# Reading the interface between a nanobody and an ArsC family regulator

The starting design was a 112-residue nanobody (VHH) modelled against a bacterial ArsC family transcriptional regulator, or possibly one domain of it. All structures and outcomes described here were computed, and none was measured in an experiment.

Target sequence: MNIQIIGTKKCKDTQKVERFFKDRSIKYHFADLKERGISVGELNKISSGRDPEDLINKNSVTFKKKNFIYMDYNPLEEILEHPDLLVTPIIRSGNRVIIGFDQKAIKSLIEE

Starting nanobody: EVQLVESGGGLVQAGGSLRLSCVASGIILGRHSMAWYRQPPGNERDWVATIEGGLTKYADSVKGRFTVSRDNAKNTLYLQMNSLEPEDTATYYCWDPDDMIWGQGTLVTVSS

In silico complex, binder last:
């Protein structure tokens, strides 16, 4: 099972997911959003079948500074340029994408 | 179906150079974002470089020394590593984030 966690080291929910997997000896790959950003390919897979605006962290500094609530904008292009706009953590395994520390969804992922 | 096979690793003296290759099958490499990661002995996998379209990104620790490139006719990803340091010793992995596929890895050892 290939598990990817996209997040930041200081994100509390990212830390919770990492601890959840480490406590269960489940191997995962941590993708540090702050260090490397996110690629177009990753973002396209993550956004497939969902509204791109659902991927925007509306509490982020960049969201507030750019005043996006009053404007049309391209969420995916903005996330690529300003990765702090991406909600974290994101957990990927195969075709599954889990947003945030959704303990029920994460348990379902590893029990299958 | 999708396979990534790295090669070109080996033992090299500090200050030396090495070129890694990653041959892809089951995908058209030029249509994907592709990355290199490395795992130093006893440590986690660290991001090294990403290539997507014509854009490349590098970890700070390798900027100016490493160059990622690809040859779409050969369906091959490359990592040119110059000015190698003992701290570059690691197993190097090719990564397809779109399909979440890792290669088997190729070991690079840099002796002082």
């Amino acid at each position: 099972m290939n598990i990817q966690i996209i997040g930041t080291k200081k994100c509390k929910d990212t830390q919770k997911v990492e601890r959840f997997f480490k406590d269960r000896s489940i191997k995962y790959h941590f993708a540090d959003l702050k260090e490397r950003g996110i690629s177009v390919g990753e973002l396209n897979k993550i956004s497939s079948g969902r509204d791109p605006e659902d991927l925007i962290n509306k509490n982020s500094v960049t969201f507030k500074k750019k005043n996006f609530i009053y404007m049309d904008y391209n969420p995916l292009e903005e996330i690529l340029e300003h990765p702090d706009l991406l909600v974290t953590p994101i957990i990927r395994s195969g075709n599954r994408v889990i947003i945030g520390f959704d303990q029920k969804a994460i348990k379902s992922l590893i029990e299958e | 179906e999708v396979q990534l096979v790295e090669s070109g690793g080996g033992l090299v003296q500090a200050g030396g150079s090495l070129r890694l290759s990653c041959v892809a099958s089951g995908i058209i490499l030029g249509r994907h974002s592709m990355a290199w990661y490395r795992q130093p002995p006893g440590n986690e996998r660290d991001w090294v470089a990403t290539i997507e379209g014509g854009l490349t990104k590098y970890a700070d620790s390798v900027k100016g020394r490493f160059t990622v490139s690809r040859d779409n006719a050969k369906n091959t990803l490359y990592l040119q590593m110059n000015s190698l340091e003992p701290e570059d010793t690691a197993t190097y992995y090719c990564w397809d984030p779109d399909d979440m596929i890792w290669g088997q890895g190729t070991l690079v050892t840099v002796s002082s």

Residues are numbered sequentially along each chain, without an antibody numbering scheme.

The nanobody sat against the target with both its loops and its framework. S33 of CDR1 hydrogen-bonded to target S39, while E52 and K57 of CDR2 bonded to the target backbone nearby. In CDR3, P97 and D98 rested on the helix bearing target G41 and E42, and M100 lay against target N2 and the strand residues R92 and S93. Framework residues Y37, W47 and W102 together covered target H29, E35 and R36.

Each mutation was made in the best design so far, called the parent, and judged against it.

## Around the target helix at V40 to K45

The D99->Y variant's predicted grip on the target was looser than the parent's. D99, in CDR3, had made no steady contact, and the tyrosine variant could not be placed reliably, so the contacts did not explain the loss.

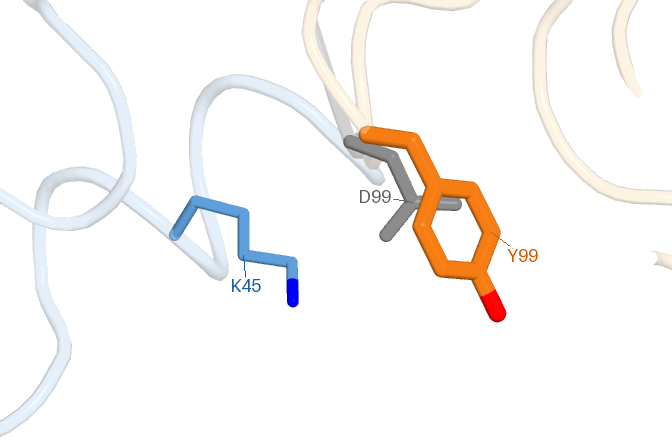
D99->Y is shown near target K45, with the old side chain in gray, the new one in orange and the target in blue. Throughout, dashed lines are the polar contacts of just the one model drawn; the description keeps to bonds found in a majority of the models.

For E52->T, predicted affinity went down. The glutamate had lain against target S39 and V40 and hydrogen-bonded to the backbone of V40 and G41. The variant had no dependable pose, but a short, neutral threonine probably could not stand in for that long, acidic side chain.

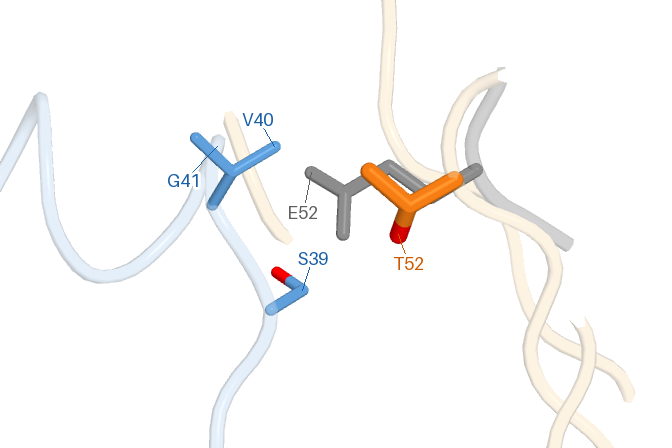
E52->T is shown with target S39, V40 and G41.

Introducing D98->E left predicted binding about level, and the parent was kept. Glutamate retained the packing on target G41, added packing on K45 and made a backbone hydrogen bond to R92. The extra contacts brought no clear advantage.

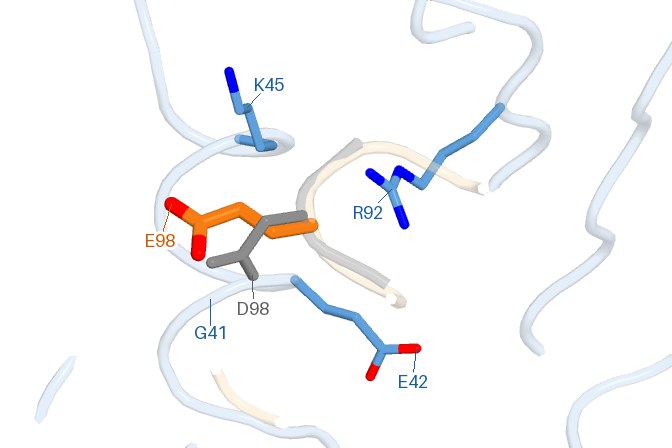
D98->E is shown with target G41, E42, K45 and R92.

## The strand at R92 and the start of the helix

The M100->S variant had a weaker modelled hold than the parent. Methionine had packed against target N2, R92 and S93, with its backbone bonded to N2. No trustworthy pose emerged for serine, which presumably offered too little nonpolar surface to cover this patch.

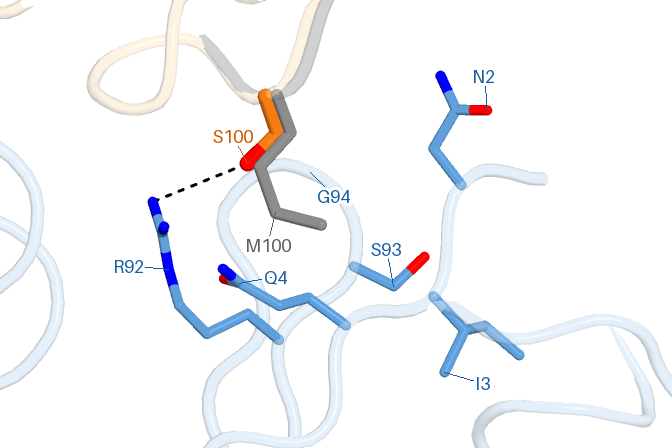
M100->S is shown with target N2 to Q4 and R92 to G94.

Predicted affinity fell with E52->N, and the variant's placement was uncertain. Asparagine can form hydrogen bonds, but it is shorter than glutamate and uncharged. Either difference could have spoiled the parent's bonding to the backbone of target V40 and G41.

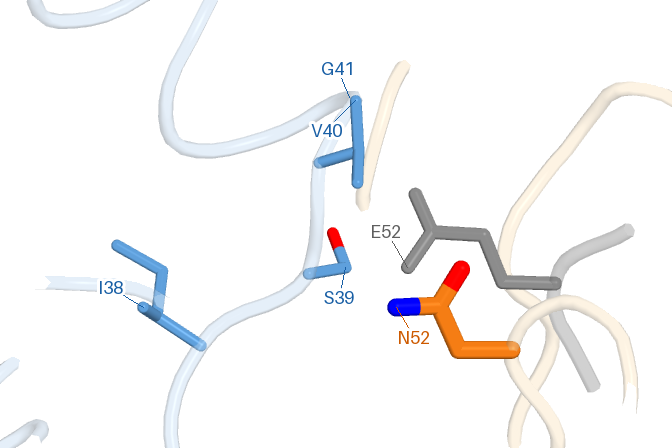
E52->N is shown with target I38, S39, V40 and G41.

Introducing M100->A loosened predicted binding and left no well-defined pose. Alanine is nonpolar, but its methyl group could hardly span target N2, R92 and S93 as methionine had. Taken with serine, it suggested that this position needed bulk.

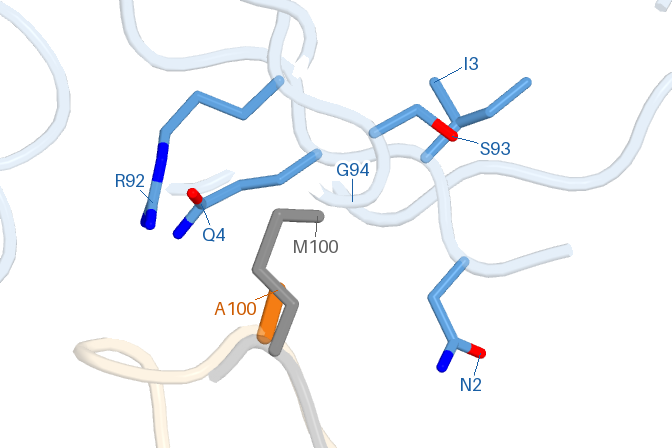
M100->A is shown with target N2 to Q4 and R92 to G94.

The M100->L variant's computed grip was about the same as the parent's, so methionine stayed. Leucine preserved the backbone bond to target N2 and the packing on R92 and S93, while its side chain touched Q4 in place of N2. Elsewhere, binder D98 gained a backbone bond to target R92, and binder D99 formed a salt bridge with target K45. Another large hydrophobic residue could apparently do methionine's job.

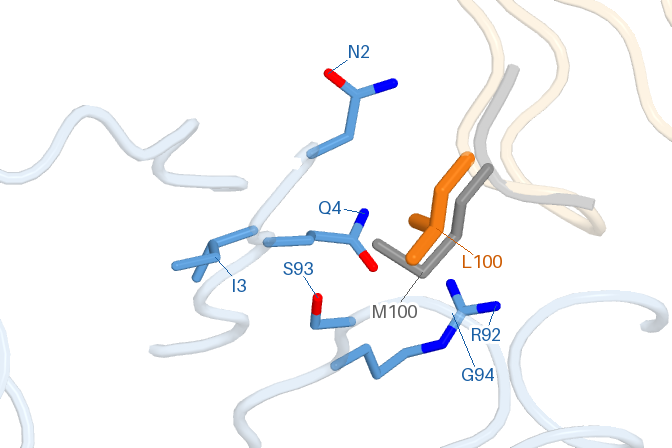
M100->L is shown with target N2 to Q4 and R92 to G94.

## The surface around target S39 and E42

With P97->Q, predicted affinity went up, and this design became the parent. Glutamine kept proline's packing on target E42 and its backbone bond to R92, and added a hydrogen bond to target R36. The contacts from binder D98 to target R92 and from binder D99 to target K45 also appeared. The longer side chain may have helped, as may freeing the CDR3 backbone from the proline ring.

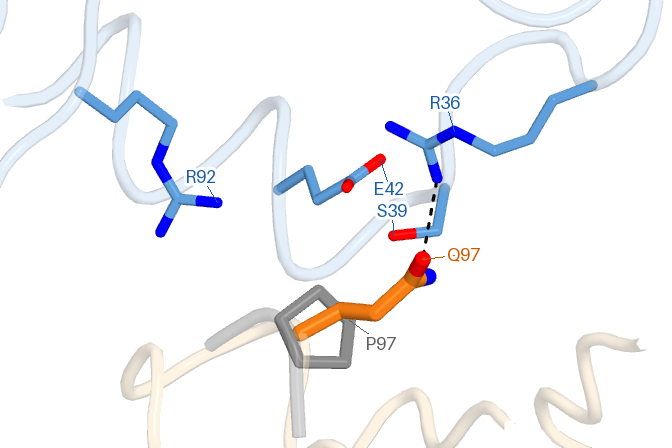
P97->Q is shown with target R36, S39, E42 and R92.

Introducing S33->Q into this new parent weakened predicted binding. Serine had hydrogen-bonded to target S39, whereas the glutamine variant found no reliable position. Its amide may have needed more room than the small hydroxyl had occupied.

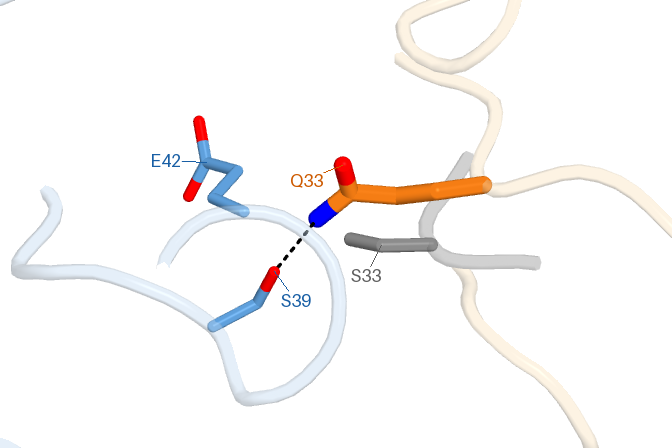
S33->Q is shown with target S39 and E42.

The S33->H variant's modelled grip was far looser than the parent's. Its pose was too uncertain to show what replaced serine's bond to target S39, though a rigid imidazole ring could plausibly have crowded that loop.

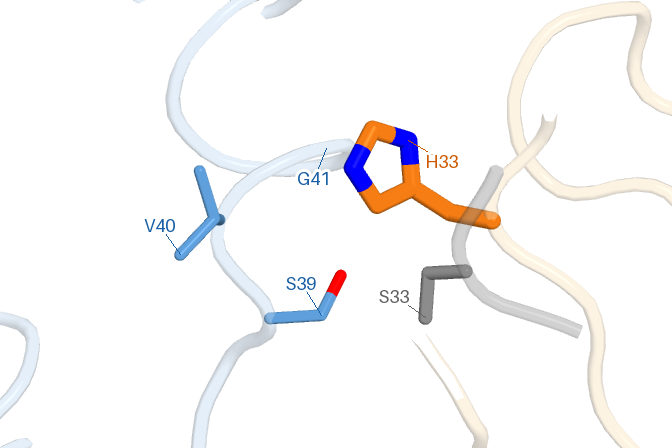
S33->H is shown with target S39, V40 and G41.

For S33->N, predicted affinity dropped sharply, again without a credible pose. Even a modestly larger polar residue failed to substitute for serine opposite target S39. The ability to hydrogen-bond seemed insufficient without a compact shape.

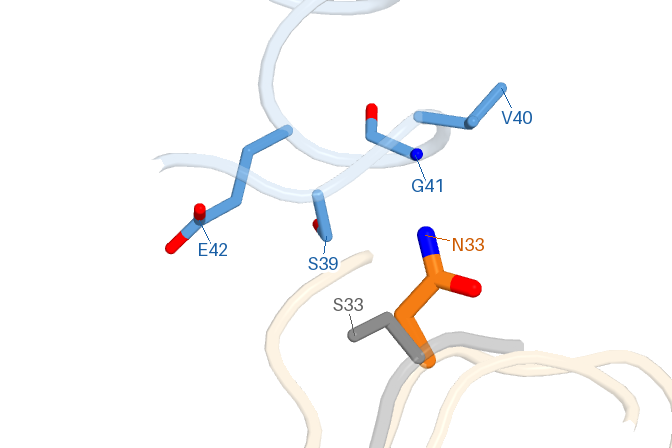
S33->N is shown with target S39, V40, G41 and E42.

Introducing D98->N tightened predicted binding, and the mutation was carried forward alongside Q97. Asparagine made the same contacts as aspartate, resting on target G41 and bonding through its backbone to R92, so contacts alone did not account for the gain. One possibility was that a neutral amide was easier to bury near the acidic target E42.

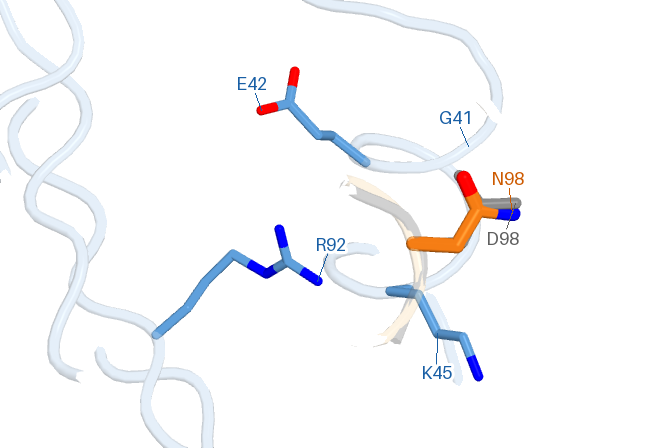
D98->N is shown with target G41, E42, K45 and R92.

The E52->Q variant was predicted to hold the target less tightly than the parent. Glutamine still lay on target S39 and V40 and bonded to the V40 backbone, but the bond to G41 was lost. Binder S33 switched from target S39 to the G41 backbone. Because glutamine has about the reach of glutamate, the result pointed to charge: a carboxylate generally suits the exposed backbone NH groups at the start of a helix.

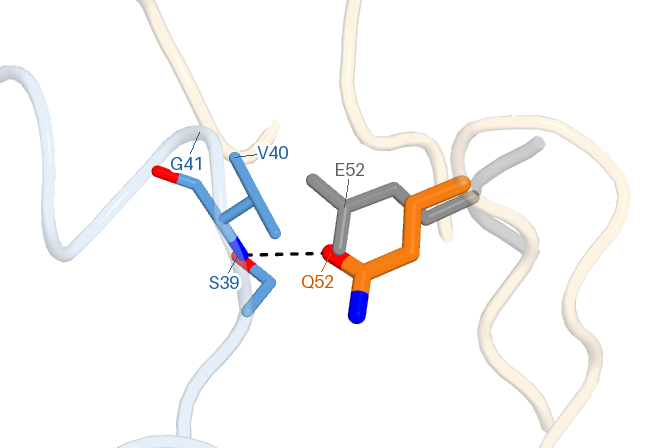
E52->Q is shown with target S39, V40 and G41.

Predicted affinity fell steeply with N98->K. Asparagine had sat against target G41 with its backbone bonded to R92, while the lysine variant could not be positioned with confidence. A long, positive side chain may have been unwelcome so close to target K45 and R92.

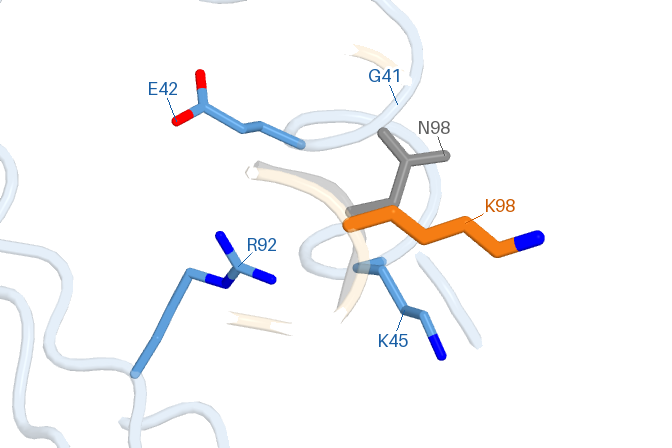
N98->K is shown with target G41, E42, K45 and R92.

Introducing S33->K gave much looser predicted binding and no convincing pose. Lysine put length and charge where serine had made a close hydrogen bond to target S39. Like the other replacements here, it was probably too large for the site.

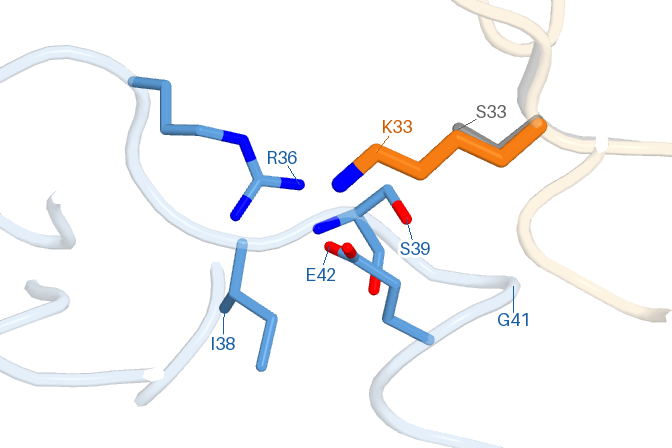
S33->K is shown laid onto the parent's pose, with target R36, I38, S39, G41 and E42.

The Q97->L variant's predicted grip was far tighter, and it became the parent. Leucine gave up the hydrogen bond to target R36, kept the backbone bond to R92, and packed against S39 as well as E42. Binder M100 gained contact with target G94, and binder S33 left target S39 to take over the G41 backbone bond from binder E52.

Nonpolar packing at position 97 thus appeared to be worth more than glutamine's hydrogen bond, even among polar neighbors. The result also suggested that the bond from E52 to target G41 was dispensable in itself.

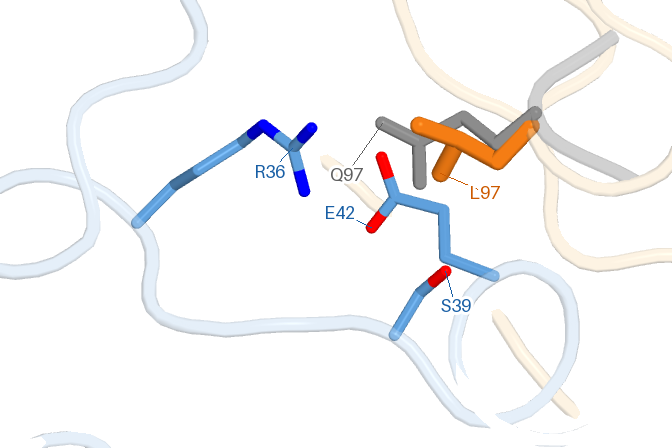
Q97->L is shown with target R36, S39 and E42.

## CDR3 against target K45 and the strands

For D99->H, predicted affinity went down a long way. In this parent, aspartate formed a salt bridge with target K45, which histidine only grazed. Binder K57 also lost its bond to the target R36 backbone, and binder L97 lost contact with target S39. Removal of the charge pair was a likely cause, although tyrosine had been unfavorable here even before that bridge appeared.

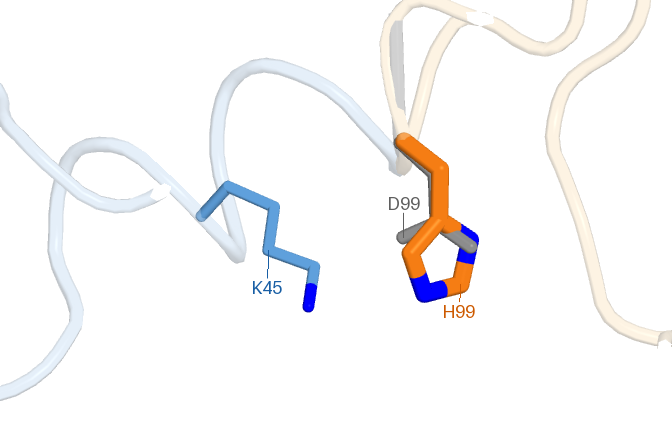
D99->H is shown with target K45.

Introducing M100->Q loosened modelled binding. Glutamine kept the backbone bond to target N2 and the packing on R92, but exchanged packing on S93 and G94 for hydrogen bonds to the backbone of R92 and G94. Since it is close to methionine in size, the new bonds probably failed to repay the cost of drawing a polar amide out of water.

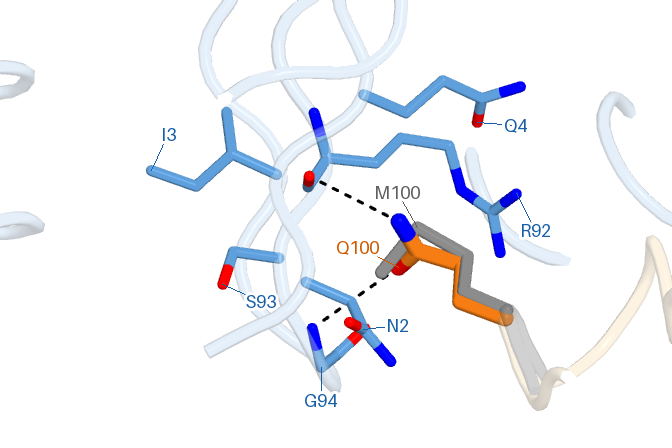
M100->Q is shown with target N2 to Q4 and R92 to G94.

The M100->I variant had a firmer predicted grip than the parent and was kept. Isoleucine retained the backbone bond to target N2 and the packing on R92 and S93, and touched Q4 instead of G94. Binder W102 moved its contact from target H29 to N2, binder W95 came against target H29, and binder L97 lost contact with target S39. A hydrophobic, beta-branched residue favors an extended backbone, which may have suited CDR3 beside the target's strands.

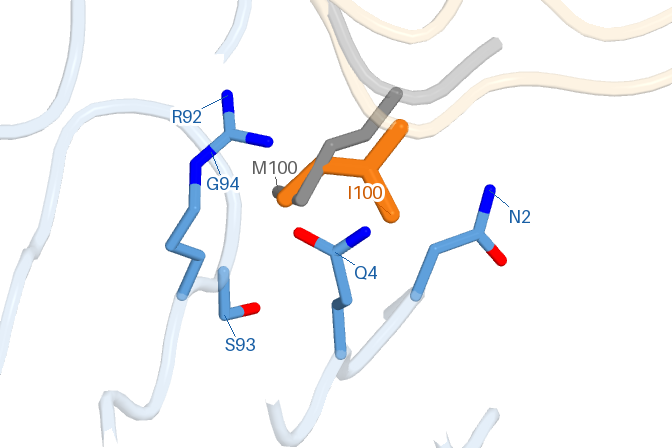
M100->I is shown with target N2, Q4, R92, S93 and G94.

## The whole interface

The M100->I design was the best overall, with predicted binding far stronger than at the start. It carried P97->L (reached by way of glutamine), D98->N and M100->I, all in CDR3, and its interface was modelled with confidence.

Final nanobody: EVQLVESGGGLVQAGGSLRLSCVASGIILGRHSMAWYRQPPGNERDWVATIEGGLTKYADSVKGRFTVSRDNAKNTLYLQMNSLEPEDTATYYCWDLNDIIWGQGTLVTVSS

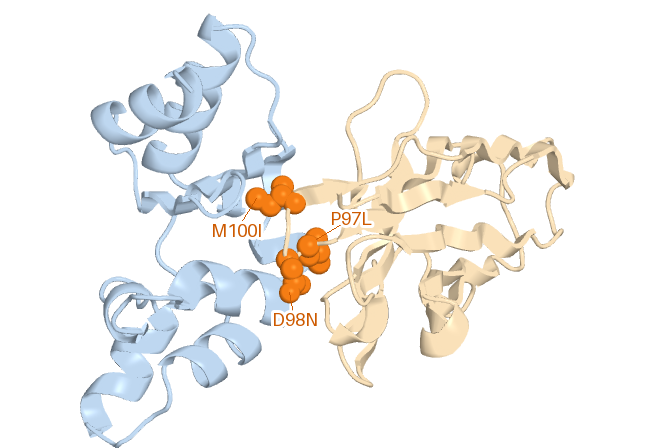
The final complex is shown with the target in pale blue, the binder in pale orange and the side chains that differ from the start as orange spheres.

Against this target, the predictions favored a CDR3 that combined backbone hydrogen bonds to target N2 and R92 with well-fitted side chains. Binder position 97 did best with leucine, which in the final complex lay on target R36 and E42. Position 98 preferred a compact, neutral amide against target G41, and position 99 an aspartate paired with target K45. Position 100 called for a bulky hydrophobic residue, with isoleucine covering target Q4, R92 and S93.

Outside CDR3, the predictions favored keeping the small serine at binder position 33 and the long, acidic glutamate at 52, both facing the start of the target helix. Binder Y37, W47, K57, W95 and W102 completed the interface, but their preferences went untested. The changes to avoid, by these predictions, were larger residues at 33, neutral replacements at 52, lysine at 98, aromatic rings at 99, and small or polar side chains at 100.